# A Minibinder Interface with Carboxymuconolactone Decarboxylase

The target is a bacterial carboxymuconolactone decarboxylase: MRAYEALGEATQQAGPLDAKTRALAKLGIAVGAWREGAVHSHTRRALDAGCSPDEIRHVVLLATTTLGFPSMMAALTWVEDVLQKK

The starting design is a 92-residue minibinder: SLFAELRENAEEFIKEDYELTGGDPERYIAELAIAVALVARRYGDDEEVRSAVLDFVEAVSEYVESRSSEAVDRVFERAAEVFREFYRVVSQ

Folding the sequences together gives this model.
Amino acid sequence: MRAYEALGEATQQAGPLDAKTRALAKLGIAVGAWREGAVHSHTRRALDAGCSPDEIRHVVLLATTTLGFPSMMAALTWVEDVLQKK
Amino acid sequence: SLFAELRENAEEFIKEDYELTGGDPERYIAELAIAVALVARRYGDDEEVRSAVLDFVEAVSEYVESRSSEAVDRVFERAAEVFREFYRVVSQ
């Protein structure tokens, strides 16, 4: 197992956040980083963790006053890329 | 619904966000254009989405030519139309 992957697994295991909360938090980080591929990946991971489409959309909407409205809308299209194909 | 206020109030949210982020029309319109292009990429086969996107492109063209505040307002209105159609398509 590569050191980077081992670190990722350890941070997932280390804290008190449950699986859904961790998945939504990591989605929020991907949205804030404004990276299409990361948003796609973490949307899928959130679905796998049992998050609903509306919970996932809400994470993006929360970014409005941090990213600005246009950048939030871009992230929302990336989330919908995944939600519409499922 | 989660999108209802966004759909009903998209233009007002754009105007408020624009003012709060410093009111630089060139930068803000460029950011809108990126979001509109992403909508068009996935949903441009929908005729109402496509029409709204083309109207937005025309409004941006007019802004580039005039640089007027009236043209900025029209760009914002057309962007809101694109986002309303996006909300409609993804809310089914």
């Amino acid at each position: 197992m590569r050191a980077y992957e081992a670190l990722g697994e350890a941070t997932q295991q280390a804290g008190p956040l449950d699986a859904k909360t961790r998945a939504l938090a990591k989605l929020g980080i991907a949205v804030g980083a404004w990276r299409e591929g990361a948003v796609h990946s973490h949307t899928r991971r959130a679905l796998d963790a049992g998050c609903s489409p509306d919970e996932i959309r809400h994470v993006v909407l929360l970014a409005t006053t941090t990213l600005g409205f246009p950048s939030m809308m871009a992230a929302l299209t990336w989330v919908e890329d995944v939600l519409q194909k499922k | 619904s989660l999108f209802a206020e966004l759909r009903e109030n998209a233009e007002e949210f754009i105007k408020e966000d624009y003012e709060l982020t410093g009111g630089d029309p060139e930068r803000y319109i460029a950011e809108l254009a990126i979001a509109v292009a992403l909508v068009a990429r996935r949903y441009g086969d929908d005729e109402e989405v496509r029409s709204a996107v083309l109207d937005f492109v025309e409004a941006v063209s007019e802004y580039v030519e005039s640089r007027s505040s009236e043209a900025v307002d029209r760009v914002f209105e057309r962007a809101a139309e694109v986002f309303r159609e996006f909300y409609r398509v993804v809310s089914q």

The site is mostly helical. Target Leu61, Phe69, Pro70, Met73 and Leu76 form a nonpolar surface, flanked by target Asp54, Arg57 and His58 at one edge and Glu36, Glu80, Asp81 and Gln84 at another. The binder meets it with its N-terminus and helices 1, 2 and 4. All structures and binding effects described here are computed, not measured.

Each trial makes several mutations in the parent sequence, meaning the best binder so far, and is judged against it.

## The Leu61 patch and the target helix around Leu76

In trial 1, the sequence containing Phe3 to Trp and Leu38 to Arg is predicted to bind more loosely. Trp3 keeps target Leu76 but exchanges Arg57 for Leu61. Whereas Leu38 rests against target Ala74, Thr77 and Trp78, Arg38 reaches only Ala74, suggesting that a long, charged side chain covers this patch poorly. Neither mutation is kept.

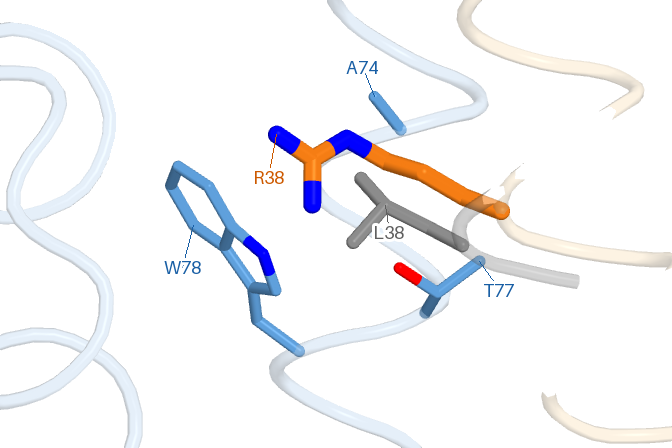
Leu38 to Arg, with the old side chain in gray, the new one in orange, and target Ala74, Thr77 and Trp78 in blue. The close-ups each come from a single predicted structure, whose polar contacts are dashed; the description keeps to bonds found in a majority of the models.

With Phe86 to Val and Val90 to Arg, in trial 2, the binder is expected to bind far less avidly. No reliable complex emerges, so the new contacts are unknown. Phe86 originally spans target Met73, Leu76, Thr77 and Glu80, a surface probably too broad for valine. The parent sequence stands.

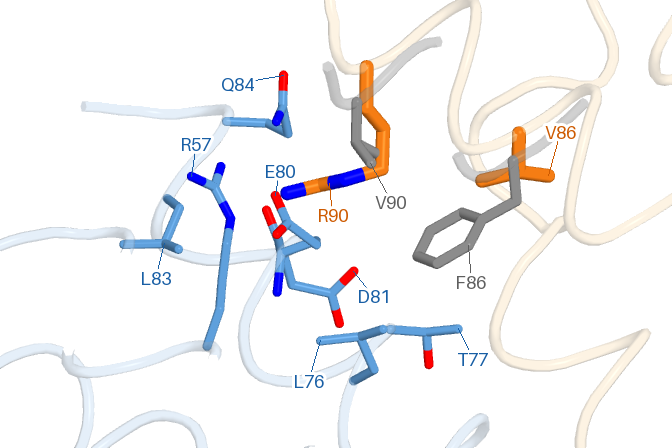
Phe86 to Val and Val90 to Arg, overlaid on the earlier pose beside target Leu76, Thr77, Glu80 and Gln84.

The computed affinity conferred by Phe3 to Val and Leu6 to Ile, in trial 3, trails that of the parent sequence. Both new residues touch target Leu61, but position 3 gives up target Arg57 and Leu76. Shorter reach may be responsible, as may two β-branched residues, which generally suit helices less well. Both are discarded.

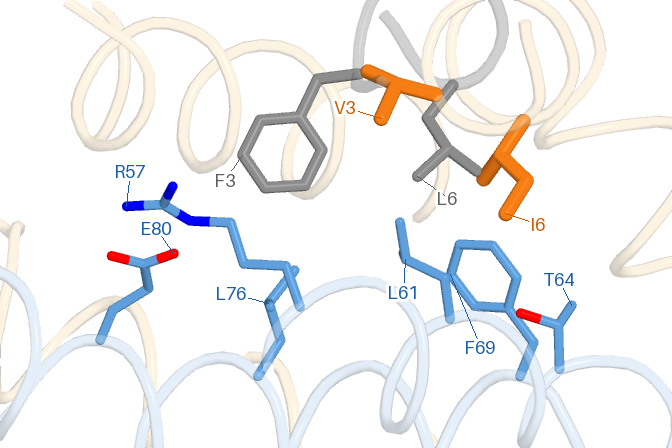
Phe3 to Val and Leu6 to Ile near target Arg57, Leu61 and Leu76.

## The Phe69 and Met73 surface and its borders

Trial 4 concerns Ile14 to Leu, Arg41 to His, Tyr43 to Phe and Phe83 to Leu. Together they hurt predicted binding and are set aside. Both leucines preserve the earlier partners, target Phe69 for position 14 and Phe69 and Met73 for position 83, while Phe43 adds target Glu80. His41, however, loses the arginine's salt bridges to target Glu36 and Asp81, one plausible cost.

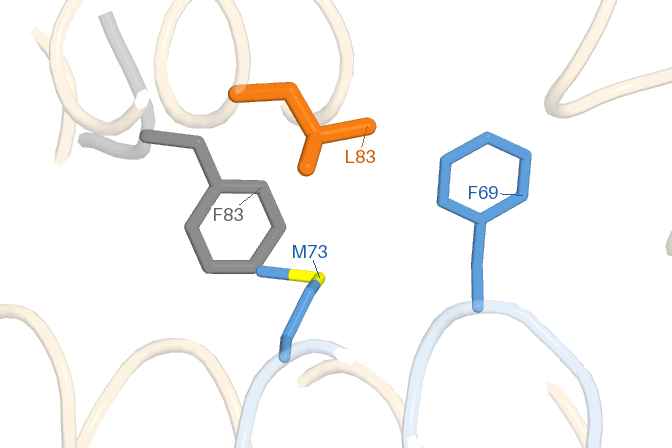
Phe83 to Leu beside target Phe69 and Met73.

Swapped into the parent sequence in trial 5, Tyr43 to Thr and Phe83 to Asn severely impair modelled binding. Thr43 no longer reaches target Gln84, and Asn83 retains target Phe69 but loses Met73. A small polar amide is probably a poor substitute for a ring on this nonpolar surface. Neither goes forward.

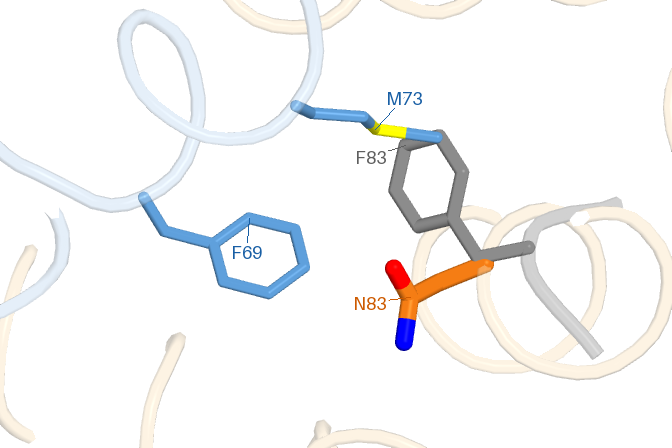
Phe83 to Asn beside target Phe69 and Met73.

In trial 6, the sequence containing Leu2 to Met, Arg41 to Ala, Phe83 to Tyr and Phe86 to Tyr is predicted to bind much more loosely. Met2 loses target Asp54 and Arg57, and Ala41 cannot form salt bridges. Both tyrosines lose target Met73, although Tyr86 gains a hydrogen bond to the backbone of target Leu76. Accommodating the hydroxyls may draw the rings away from the methionine. The set is dropped.

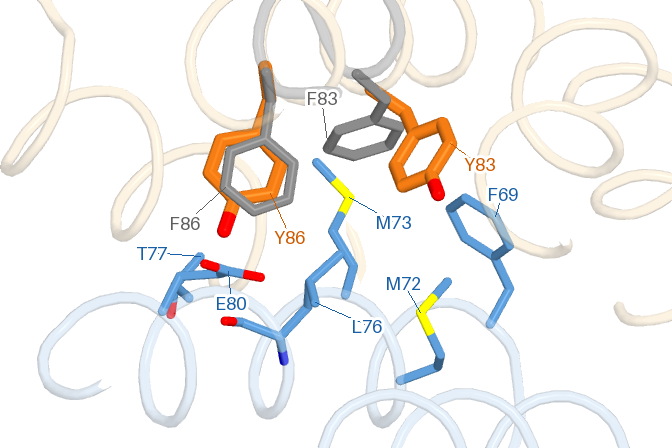
Phe83 to Tyr and Phe86 to Tyr with target Phe69, Met73, Leu76 and Thr77.

With Leu6 to Tyr, Ile14 to Val, Glu31 to Asp and Val39 to Leu, in trial 7, the binder is expected to bind far less avidly. Tyr6 gains hydrogen bonds to target Thr64 and the Leu61 backbone, and the other mutated positions keep their partners. Elsewhere, binder Leu38, Arg41 and Phe86 lose target Thr77, Asp81 and Met73, respectively. Local gains seem to be outweighed by wider disruption, and the parent sequence remains.

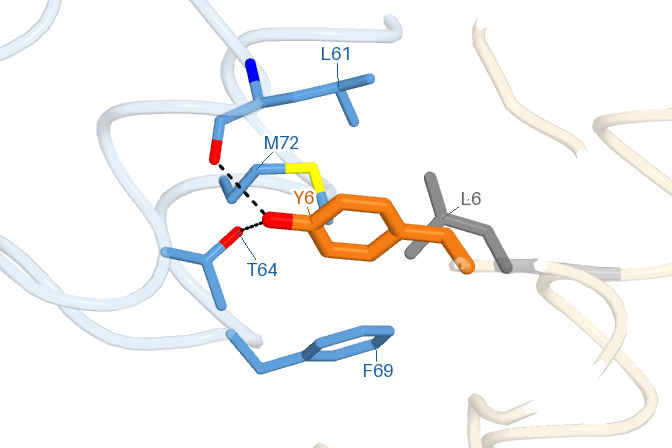
Leu6 to Tyr among target Leu61, Thr64, Phe69 and Met72.

The computed affinity conferred by Leu2 to Tyr, Glu31 to Thr, Ala35 to Tyr and Phe86 to Glu, in trial 8, falls far below that of the parent sequence. The variant cannot be placed reliably and is discarded. Tyr35 might crowd target Pro70, Met73 and Ala74, which alanine only grazes, and Glu86 would bring charge to a largely nonpolar patch.

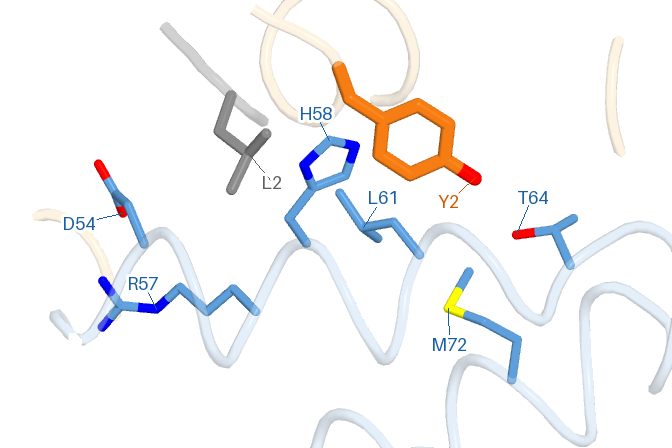
Leu2 to Tyr, overlaid on the earlier pose near target Asp54, Arg57, His58 and Leu61.

## The Trp78 and His58 flanks

Trial 9 concerns Leu38 to Gln and Val90 to Ile. The pair helps predicted binding. Gln38 gives up target Ala74 but still lies against Thr77 and Trp78, and now forms a hydrogen bond with that tryptophan. Ile90 keeps target Glu80 and the backbone hydrogen bond to Gln84 while reaching Leu76. Either the amide's polar pairing or the larger aliphatic surface could explain the gain. Both mutations enter the parent sequence.

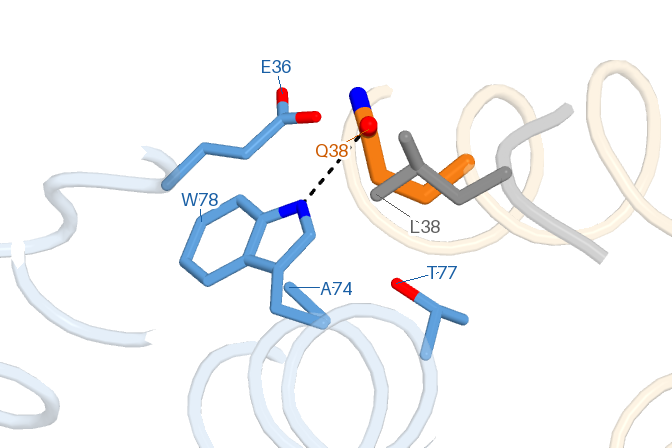
Leu38 to Gln with target Glu36, Ala74, Thr77 and Trp78.

Introduced into this new parent sequence in trial 10, Leu2 to Ile and Ile90 to Val impair modelled binding. Position 2 trades target Asp54, Arg57 and His58 for Leu61, and Val90 loses target Leu76. Both ends of the chain appear to cover less of the target, and the pair is not kept.

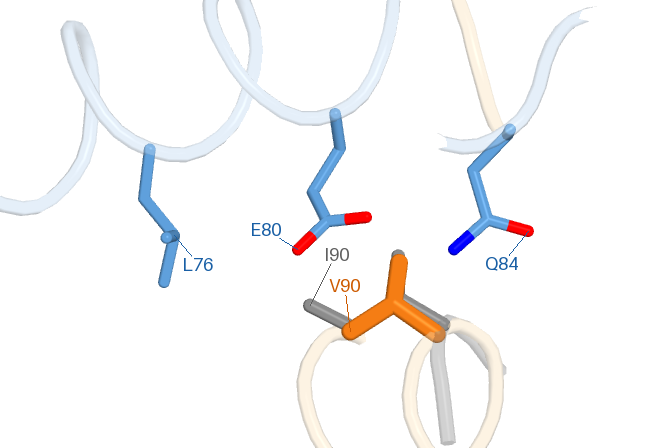
Ile90 to Val beside target Leu76, Glu80 and Gln84.

In trial 11, the sequence containing Leu2 to Glu, Leu6 to Tyr, Glu31 to Asp and Arg41 to Lys is predicted to bind more loosely. Glu2 makes no lasting contact, perhaps being repelled by target Asp54, and Lys41 does not maintain the salt bridge to target Glu36. Asp31 stays on target Pro70. Tyr6 forms the same hydrogen bonds as in trial 7, again without a net gain. The parent sequence is unchanged.

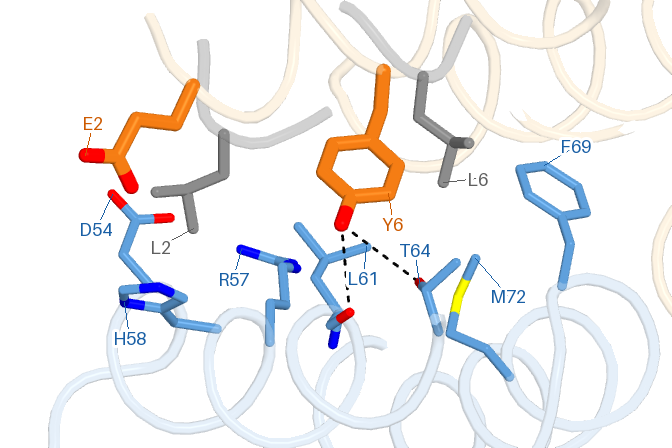
Leu2 to Glu and Leu6 to Tyr near target Asp54, Arg57, Leu61 and Thr64.

With Leu2 to Ile and Ala10 to Gly, in trial 12, the binder is expected to bind more avidly. Ile2 now holds target Asp54, Arg57 and His58 together with Leu61. Gly10 gives up a glancing contact with target Phe69, while binder Asp17 regains that ring and binder Tyr87 regains target Met73. Since Ile2 also appears in trial 10, its contribution may depend on the accompanying mutation; glycine might let helix 1 settle differently. Both are carried forward.

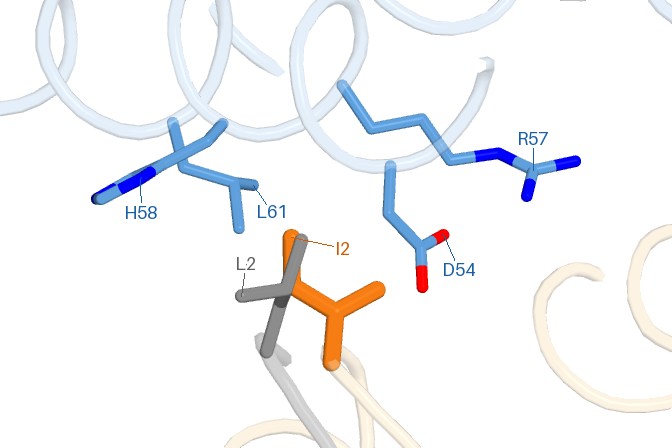
Leu2 to Ile with target Asp54, Arg57, His58 and Leu61.

## Beyond the contact surface

The computed affinity conferred by Glu16 to Arg, Asp45 to Glu, Leu54 to Glu and Glu77 to Lys, in trial 13, exceeds that of the parent sequence. None of these binder positions touches the target consistently, before or after, so contacts do not explain the result. The binder becomes less negative overall, which might suit the site's acidic edge. All four are retained.

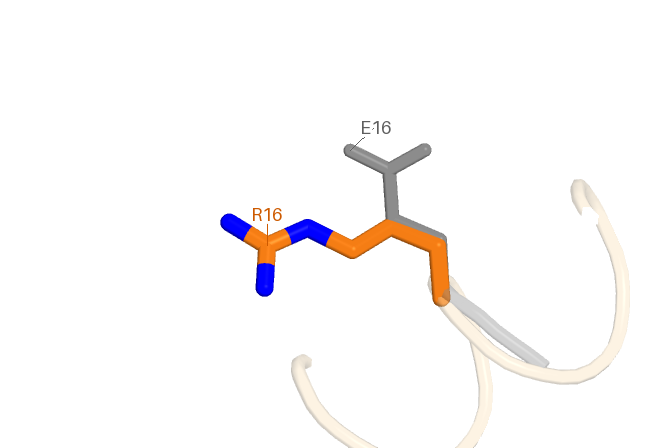
Glu16 to Arg, with no target residue near enough to be drawn.

## The nonpolar center and the acidic rim

Trial 14 concerns Phe83 to Arg and Phe86 to Met. They greatly hurt predicted binding and are rejected. Arg83 keeps target Phe69 but loses Met73, as asparagine and tyrosine do at this position. Met86 keeps target Met73 and Leu76 but loses Thr77 and Glu80. Flexible chains, one of them charged, probably cannot reproduce the broad nonpolar faces of the two rings.

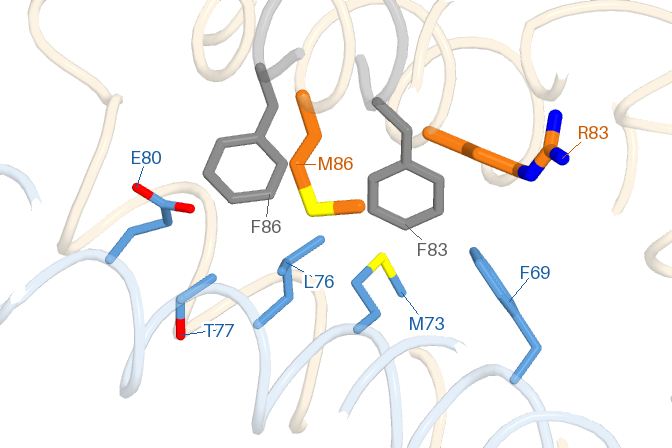
Phe83 to Arg and Phe86 to Met against target Phe69, Met73, Leu76, Thr77 and Glu80.

Swapped into the parent sequence in trial 15, Ala4 to Glu, Asp17 to Glu, Glu31 to Ser and Ile90 to Ala sharply impair modelled binding. Position 4 stays off the target, while positions 17, 31 and 90 keep their partners, so local contacts explain little. Binder Ile2 does lose target Asp54 and Arg57, which may reflect a displaced N-terminus. None is adopted.

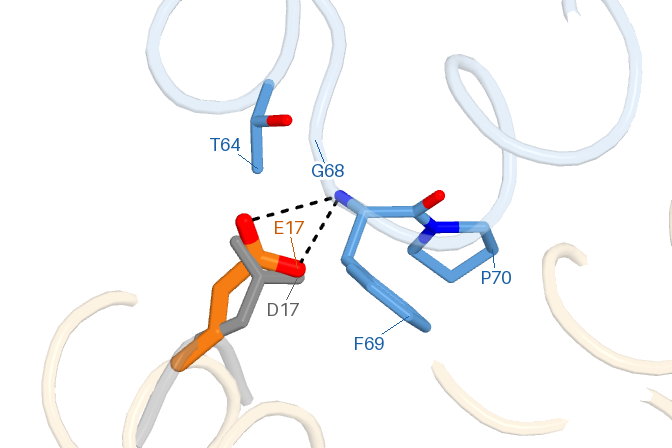
Asp17 to Glu beside target Thr64, Gly68, Phe69 and Pro70.

In trial 16, the sequence containing Phe3 to Gln and Ile14 to Trp is predicted to bind much more loosely. Trp14 remains on target Phe69, but Gln3 leaves target Arg57 and Leu76, and binder Ile2 loses target Asp54, Arg57 and His58. Phe3 may anchor its neighbor, although the bulk of Trp14 could also shift the helix. Both mutations are dropped.

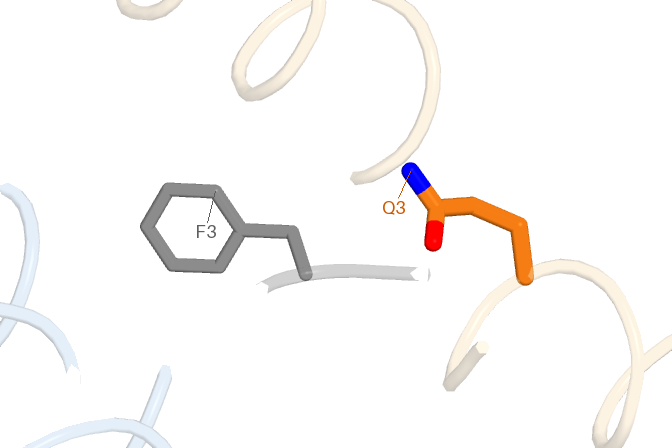
Phe3 to Gln, with the old binder overlaid on the new pose and no target residue within drawing range.

With Ile2 to Leu, Gly10 to Ala, Lys77 to Glu and Ile90 to Val, all reversions, the binder in trial 17 is expected to bind far less avidly. Leu2 touches only target Leu61, Ala10 brushes target Phe69, and Val90 still meets target Glu80 and Gln84. Binder Phe86 and Tyr87 both lose target Met73, suggesting that peripheral residues influence how the center seats. The parent sequence stands.

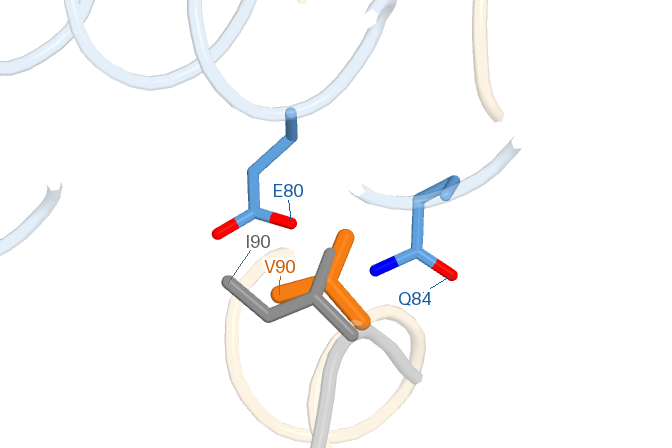
Ile90 to Val beside target Glu80 and Gln84.

The computed affinity conferred by Asp17 to Glu, Glu31 to Lys, Arg42 to His and Tyr43 to Leu, in trial 18, trails that of the parent sequence. Positions 17 and 31 keep their contacts, and Leu43 loses only marginal ones. His42 replaces salt bridges to target Glu36 and Asp81 with a hydrogen bond to Asp81. A shorter, mostly neutral side chain probably complements these carboxylates less well. The set is discarded.

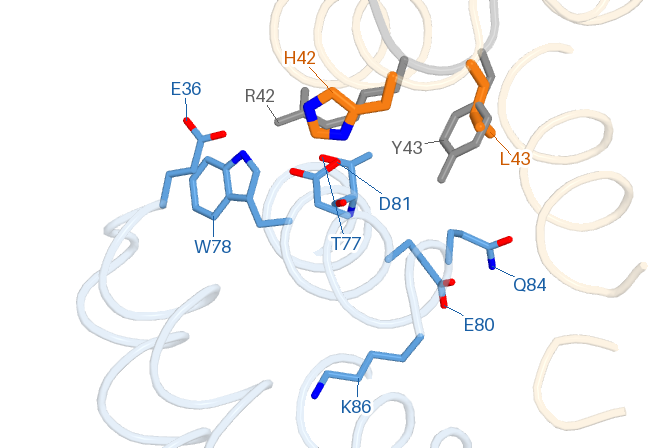
Arg42 to His and Tyr43 to Leu near target Glu36, Thr77, Glu80, Asp81 and Gln84.

Trial 19 concerns Phe3 to Met and Ile90 to Leu. They hurt predicted binding severely and are not kept. Met3 loses target Arg57 and only skims Leu61 and Leu76, while binder Ile2 again leaves target Asp54, Arg57 and His58. Leu90 touches target Glu80 and Gln84 but lacks the backbone hydrogen bond. Both replacements are nonpolar, so shape appears to matter as well as hydrophobicity.

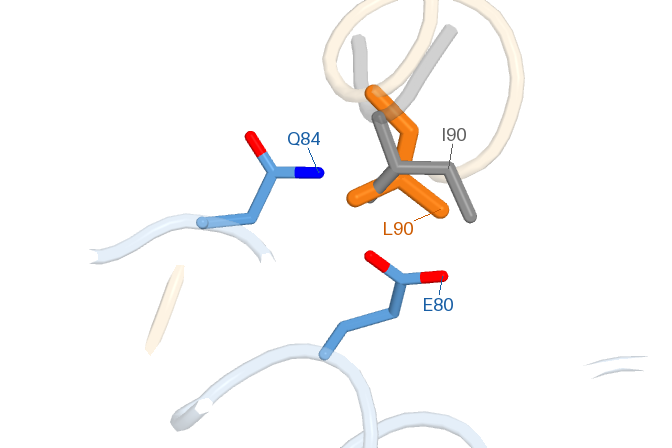
Ile90 to Leu beside target Glu80 and Gln84.

## The interface as a whole

The best design comes from trial 13 and also carries the mutations of trials 9 and 12. Its interface is modelled with confidence, and its predicted binding is far better than that of the starting design.

Its sequence is: SIFAELRENGEEFIKRDYELTGGDPERYIAELAIAVAQVARRYGEDEEVRSAVEDFVEAVSEYVESRSSEAVDRVFKRAAEVFREFYRVISQ

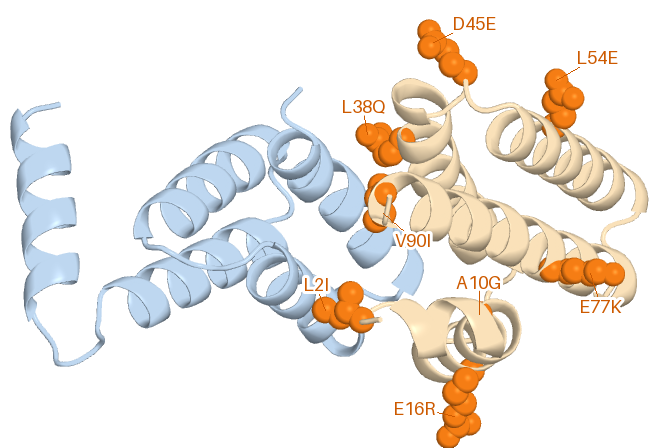
The final complex, with the target in pale blue, the binder in pale orange and side chains that differ from the start as orange spheres.

Because no mutation is tested alone, preferences at individual positions remain inferences. At the center, the predictions favor broad nonpolar rings: binder Phe83 and Phe86, supported by Tyr87, around target Met73. Binder Leu6, Ile14 and Asp17 meet target Phe69, with the aspartate hydrogen bonding to its backbone, while binder Tyr28, Glu31, Leu32 and Ala35 surround target Pro70.

At one edge, the predictions favor binder Ile2, accompanied by Gly10, and Phe3 lying across target Arg57 and Leu76. At the other, they favor an amide at binder position 38 for target Trp78, arginine at position 42 for target Glu36 and Asp81, and isoleucine at position 90, with its backbone hydrogen bond to target Gln84. A less negative binder surface may also help.

The predictions disfavor replacing binder Phe3, Phe83 or Phe86, removing an arginine that pairs with the acidic rim, and gaining hydrogen bonds at the expense of established packing, particularly around target Met73 and Arg57.